# Fitting a minibinder to a Deinococcus lysozyme inhibitor domain

The target is a Deinococcus protein containing a C-type lysozyme inhibitor domain. The site spans a face of beta strands and the loops around it, and the binder is an 87-residue helical miniprotein.

Target sequence: MRHLLTLAATLSLSAPALAATSPISMTYRTVHYTCSGGTKLDVIYIRFATRPLFAVVNWQGKQYGLAEALSASGSRYAGLYGPAQAPNGLEWWEHQGQAELNAFTSSGKTKSLLTACKAPRG

Starting binder: QVALAAALGAEKLQRVLENPSGLRPFARSMFSKLKKNDDVEISYEFVKAILQAFKAFDERYYKKGEKRTALARRIRRILWEVFAEQQ

Predicted structure:
Amino acid sequence: MRHLLTLAATLSLSAPALAATSPISMTYRTVHYTCSGGTKLDVIYIRFATRPLFAVVNWQGKQYGLAEALSASGSRYAGLYGPAQAPNGLEWWEHQGQAELNAFTSSGKTKSLLTACKAPRG
Amino acid sequence: QVALAAALGAEKLQRVLENPSGLRPFARSMFSKLKKNDDVEISYEFVKAILQAFKAFDERYYKKGEKRTALARRIRRILWEVFAEQQ
């Protein structure tokens, strides 16, 4: 006659989903631009993993948050909010060694606000 | 359905945002890294700008519907709560 007492070990439930979810890598870079006519504009680029997905445009004492948009060339960021000159949102487009700030119109086209924005050396 | 760069950065961000228990650590990490830079002030205005960027990202990379609305509300709540913790 055999006495088999099997103690069932209950698995302590930890949060393995939390342990398996690594924080996304996140870095940022601030670029100080001077545009045509001498206007100053700062952009904080926020990179998640391998690419900058957000751009925070600091213009005329206010900040506007933009997200990556499709671009045939360079890097384009678009947002839903802007100052009075851009009530339908802003576009920040970096291409060919310089950048520009545009306002969206109600038809979805763009109107120029700042052109030839360049970062100083270093 | 979304045009996506090969780097998969947008997909990784989506996974973080879709994990409710990971959002608070994510927000804390973001503010901690930004606080180390003298060029960036974590102000009320900056948090508003970040939420604008998340809303623009949400409209580009999430499918429309109830899941998107719930994620947007959660992101907003968590970012403001973490901002308040650090005041």

Every structure and outcome here is computed, with effects inferred from predicted interfaces rather than measured. Each trial changes the current lead, initially the starting binder.

## Helix 2 and its neighbours

Would the binder lose grip with isoleucine in place of Val16 and methionine in place of Phe26? Yes, its predicted grip loosens sharply. Val16 in helix 1 and Phe26 in helix 2 both rest on the target's Ile24, and Phe26 also reaches its Met26 and Phe48. Neither replacement keeps a steady contact, and the binder sits differently, suggesting that this greasy cluster helps position it.

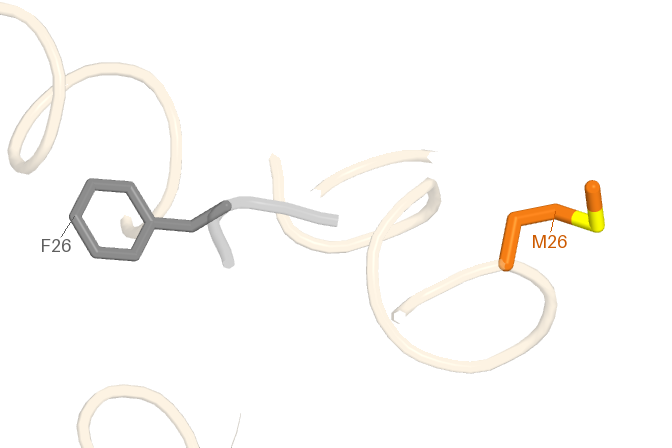
Methionine in place of Phe26, with the old binder overlaid and no target residue close enough to draw; close-ups show old side chains gray, new ones orange and target residues blue. In every panel, a dashed line is a polar contact in that particular model; the text follows the consensus of the predictions, so the two can differ.

Does it bind more tightly with phenylalanine in place of Leu34, threonine in place of Ser43 and serine in place of Ala53? Yes, modelled binding is tighter, and this becomes the current lead. Leu34 lies against the target's Tyr28, while the larger ring also covers its Met26 and Ile46. Ser53 in helix 3 keeps alanine's packing and adds a hydrogen bond to the backbone of the target's Leu66. Loop position 43 only grazes the target either way. The ring and the hydroxyl are both plausible contributors.

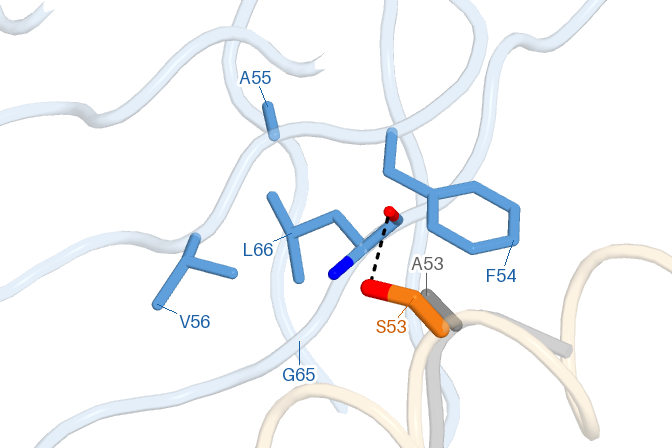
Serine in place of Ala53, beside the target's Phe54, Gly65 and Leu66.

## Around the binder's Phe54

Does binding rise with lysine in place of Ala6, methionine in place of Val40 and leucine in place of Phe54? No, it is predicted to fall. Ala6 in helix 1 packs against the target's Arg51, which lysine hardly touches, perhaps because like charges repel. Met40 in the loop and Leu54 in helix 3 keep their predecessors' partners, so contacts say little about their part.

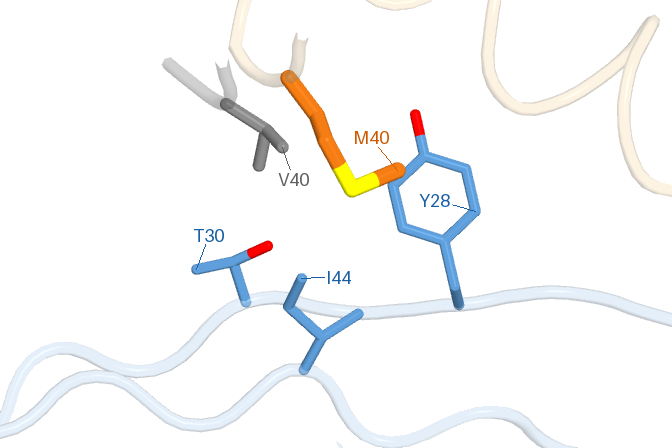
Methionine in place of Val40, near the target's Tyr28, Thr30 and Ile44.

Would binding strengthen with alanine in place of Lys33 and tryptophan in place of Phe54? No, it is expected to weaken. Lys33 in helix 2 lies along the target's Met26 and hydrogen bonds to its backbone, whereas alanine barely reaches it. Tryptophan still meets the target's own Phe54, so the lost lysine contact is the more visible cost.

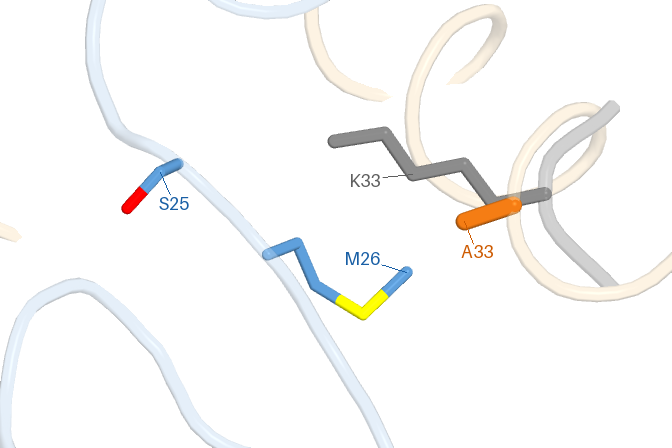
Alanine in place of Lys33, beside the target's Ser25 and Met26.

## Across the strands and toward Ile24

Do glutamate in place of Phe34 and alanine in place of Gln52 raise, lower or preserve binding? They lower predicted binding greatly, leaving no reliable pose. Glutamate would bring charge onto the hydrophobic patch under Phe34. Alanine cannot reproduce the hydrogen bond from Gln52, in helix 3, to the backbone of the target's Gly65.

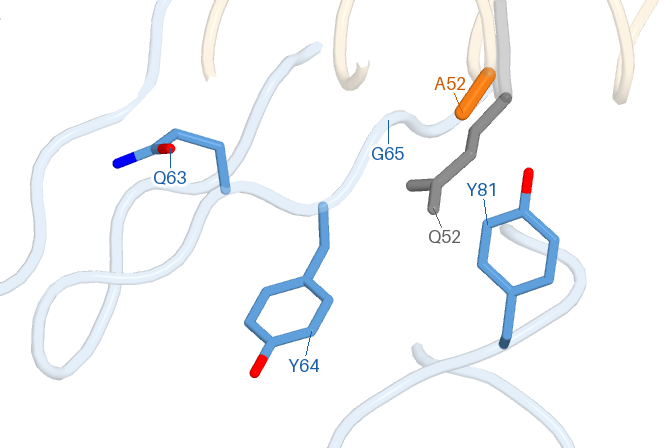
Alanine in place of Gln52, near the target's Gln63, Gly65 and Tyr81.

Would isoleucine in place of Val16 and glutamine in place of Glu45 make the binder worse or better? Much worse, by prediction. Ile16 touches the target's Phe48 as well as Ile24, and position 45 still only brushes its Gln63. But the binder shifts, and its Asp39, Val40 and Phe46 each lose some packing. Both Ile16 variants move, which makes the extra bulk suspect, though neither tests it alone.

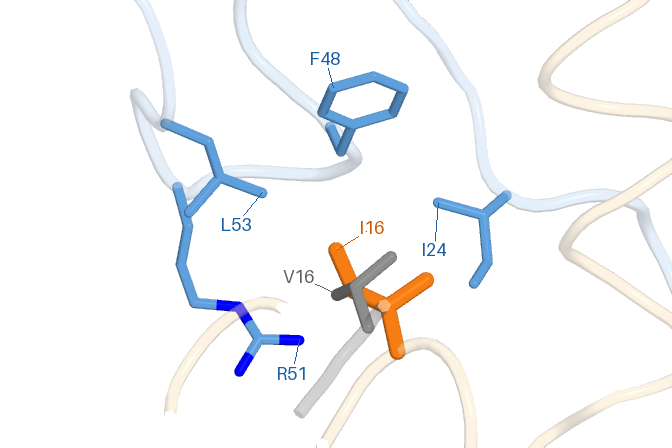
Isoleucine in place of Val16, with the old binder overlaid, near the target's Ile24 and Phe48.

Would grip slip with tyrosine in place of Phe26, tryptophan in place of Lys33 and lysine in place of Asp39? Yes, the predicted loss is large, and the binder has no dependable placement. Tyrosine adds a hydroxyl by the target's hydrophobic Ile24 and Phe48, and tryptophan may crowd its Met26. Lysine reverses the charge of a loop residue that hydrogen bonds to the target's Tyr28.

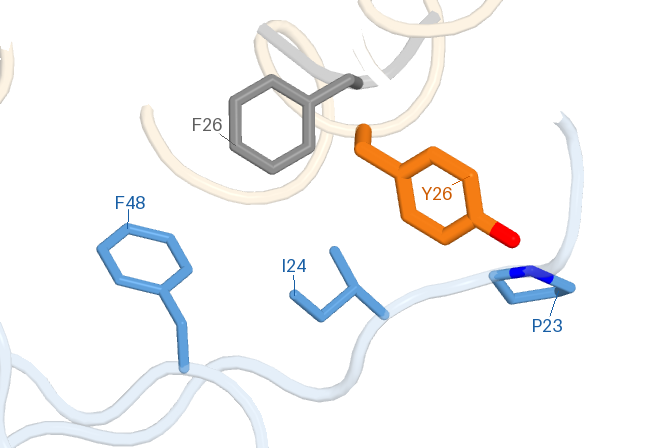
Tyrosine in place of Phe26, laid onto the earlier pose by the target's Pro23, Ile24 and Phe48.

Is binding tighter with tryptophan in place of both Leu13 and Glu45, and methionine in place of Ala49? No, computed binding is far weaker, and the pose is uncertain. Leu13 in helix 1 nestles against the target's Phe48, Leu53 and Phe54, while Ala49 in helix 3 fits against its Val56, Gln63 and Tyr64. These spots probably lack room for larger side chains.

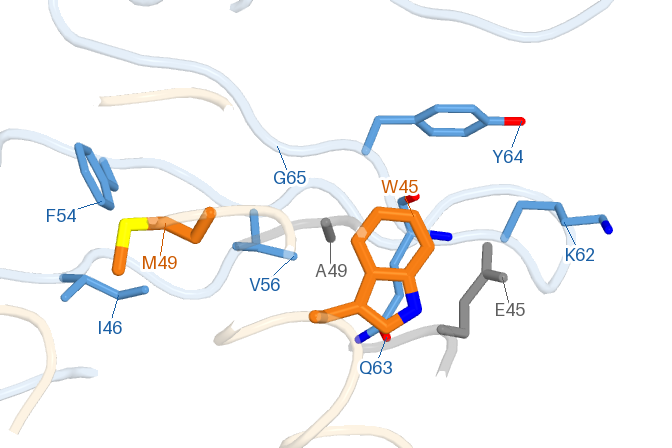
Methionine in place of Ala49 and tryptophan in place of Glu45, laid onto the earlier pose near the target's Val56, Gln63 and Tyr64.

## Along helix 3

Does binding climb with tyrosine in place of Ala6 and alanine in place of Phe57? No, the prediction drops. Position 6 trades the target's Arg51 for its Glu68 and Ala69, and Ala57 scarcely reaches the target's Phe54, which the ring had covered. The pose shifts, perhaps because bulk is added in one place and removed in another.

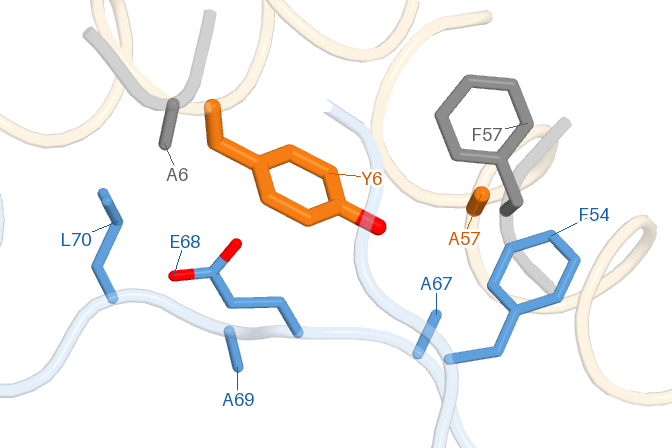
Tyrosine in place of Ala6 and alanine in place of Phe57, with the old binder overlaid, near the target's Phe54, Glu68 and Ala69.

Would binding get stronger with isoleucine in place of Ala56 and leucine in place of Phe57? No, it is predicted to weaken drastically, with no trustworthy pose. Ala56 just skims the target's Ala67, Ala78, Gly79 and Leu80, but light contact need not mean room for a branched side chain. Leucine also gives up the aromatic pairing with the target's Phe54.

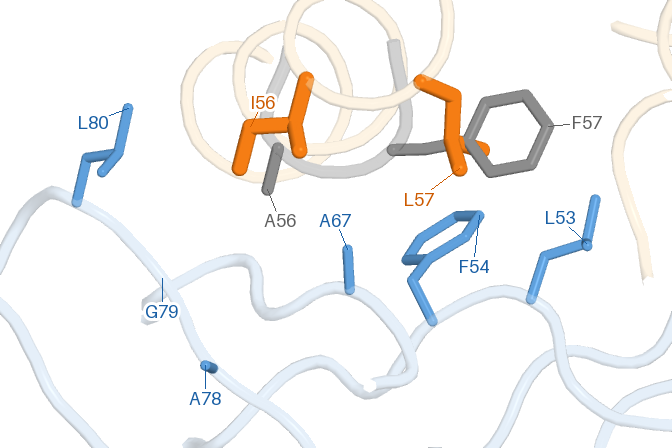
Isoleucine in place of Ala56 and leucine in place of Phe57, near the target's Phe54, Ala67 and Leu80.

What happens to binding with glutamate in place of both Lys12 and Ala49, and leucine in place of Glu45? Modelled binding falls steeply, and no convincing complex forms. Lys12 in helix 1 leans on the target's Ile24, and glutamate offers less hydrocarbon for that job. Glu49 would force size and charge against the target's Val56. Position 45 has little contact to lose.

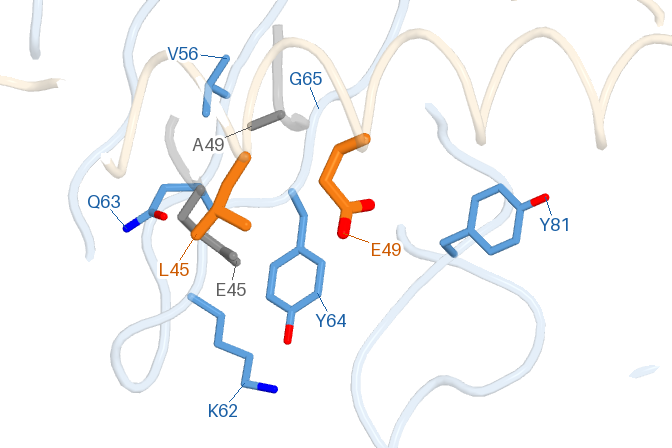
Glutamate in place of Ala49 and leucine in place of Glu45, near the target's Val56, Gln63 and Tyr64.

Is the binder better or worse with tyrosine in place of Phe34 and phenylalanine in place of Lys55? It is expected to be far worse, and its position is unresolved. The added hydroxyl may fit poorly among the target's Met26, Tyr28 and Ile46. Lys55 packs against the target's Leu80 and Tyr81 and hydrogen bonds to the latter, a bond phenylalanine's ring cannot make.

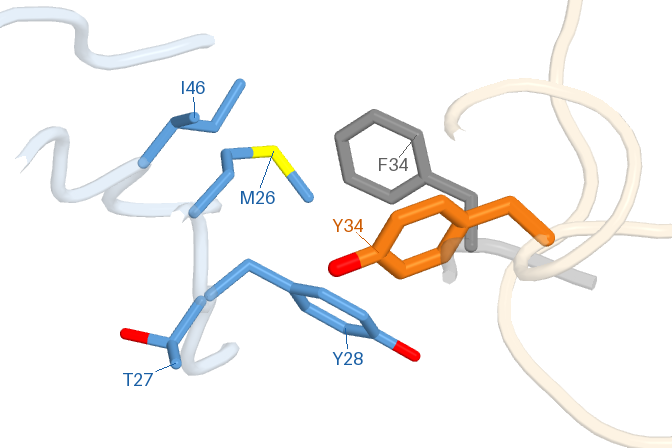
Tyrosine in place of Phe34, laid onto the earlier pose by the target's Met26, Tyr28 and Ile46.

Would grip loosen with leucine in place of Lys12 and threonine in place of Ser53? Yes, predicted grip loosens greatly, without a credible pose. Threonine keeps a hydroxyl, but its extra methyl may not fit against the target's Phe54 and Gly65. Leucine ought to suit the target's Ile24, although it sacrifices lysine's reach and charge.

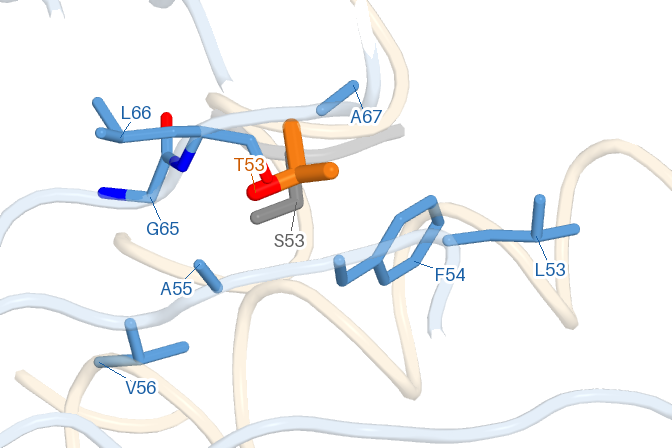
Threonine in place of Ser53, laid onto the earlier pose near the target's Phe54, Gly65 and Leu66.

## Helices 1 and 2 by the target's loops

Does the binder hold more tightly with isoleucine in place of Ala6 and methionine in place of Ser29? Yes, computed binding tightens, and this becomes the current lead. Ile6 keeps the target's Arg51 and adds its Pro52. Ser29 has no steady partner, whereas methionine stretches along the target's Ile24, Ser25 and Met26. The binder's Ala3, Ala10 and Met30 also gain contacts. Broader nonpolar packing seems to outweigh the loss of Lys33's hydrogen bond, though the credit cannot be divided between the changes.

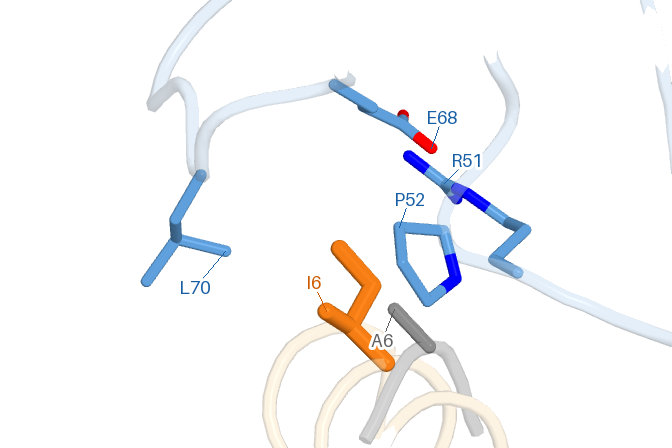
Isoleucine in place of Ala6, near the target's Arg51, Pro52 and Leu70.

Does binding rise with alanine in place of both Gly22 and Pro25, and methionine in place of Glu59? No, it is predicted to fall a long way. Gly22 has no steady contact, Pro25 grazes the target's Ala20 and Thr21, and Glu59 rests on its Leu80. None of the replacements holds a contact, and Ile6 and Ala10 leave the target's Pro52. Glycine and proline may help shape the start of helix 2.

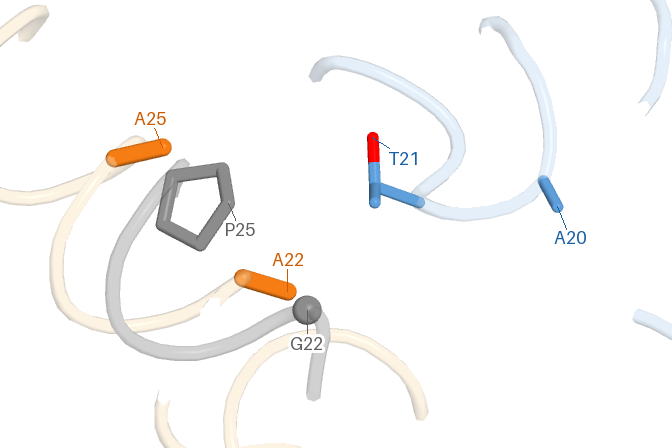
Alanine in place of Pro25 and Gly22, near the target's Ala20 and Thr21.

Would binding strengthen with tyrosine in place of Phe26 and phenylalanine in place of Ala56? No, expected binding is much weaker, with no settled pose. A hydroxyl again enters the hydrophobic cluster at the target's Ile24 and Phe48, while a large ring may collide with the surface around its Gly79. Either could be responsible.

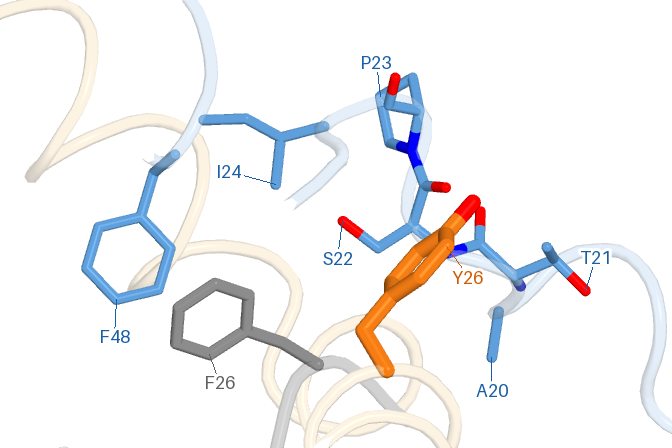
Tyrosine in place of Phe26, laid onto the earlier pose near the target's Pro23, Ile24 and Phe48.

## What this target wants

The best design carries Ile6, Met29, Phe34, Thr43 and Ser53. It is predicted to bind far better than the starting binder, with a confidently modelled interface.

Final binder: QVALAIALGAEKLQRVLENPSGLRPFARMMFSKFKKNDDVEITYEFVKAILQSFKAFDERYYKKGEKRTALARRIRRILWEVFAEQQ

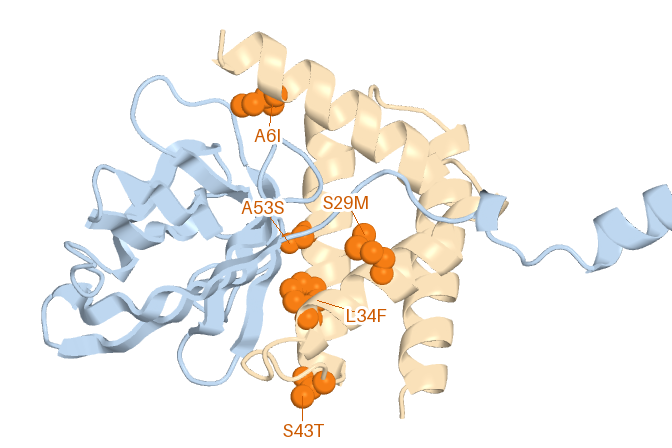
The final complex, with the target pale blue, the binder pale orange and side chains that differ from the start as orange spheres.

Since changes came in groups, advice on single positions is an inference. The predictions favor broad hydrophobic coverage. The binder's Leu13, Val16, Phe26, Met29 and Met30 gather around the target's Ile24, Met26 and Phe48. Its Phe34, Val40 and Phe46 cover the strands, while Ile6 and Phe57 meet the target's Pro52.

Where helix 3 lies close to the target, the predictions favor small side chains: Ala49, Ser53 and Ala56. They also favor keeping hydrogen bonds from Gln52 and Ser53 to the target's backbone, and from Asp39 and Lys55 to its tyrosines.

They argue against extra bulk at binder positions 13, 16, 49, 53 and 56, polar groups at 26 and 34, a smaller residue at 57, and replacing Gly22 and Pro25.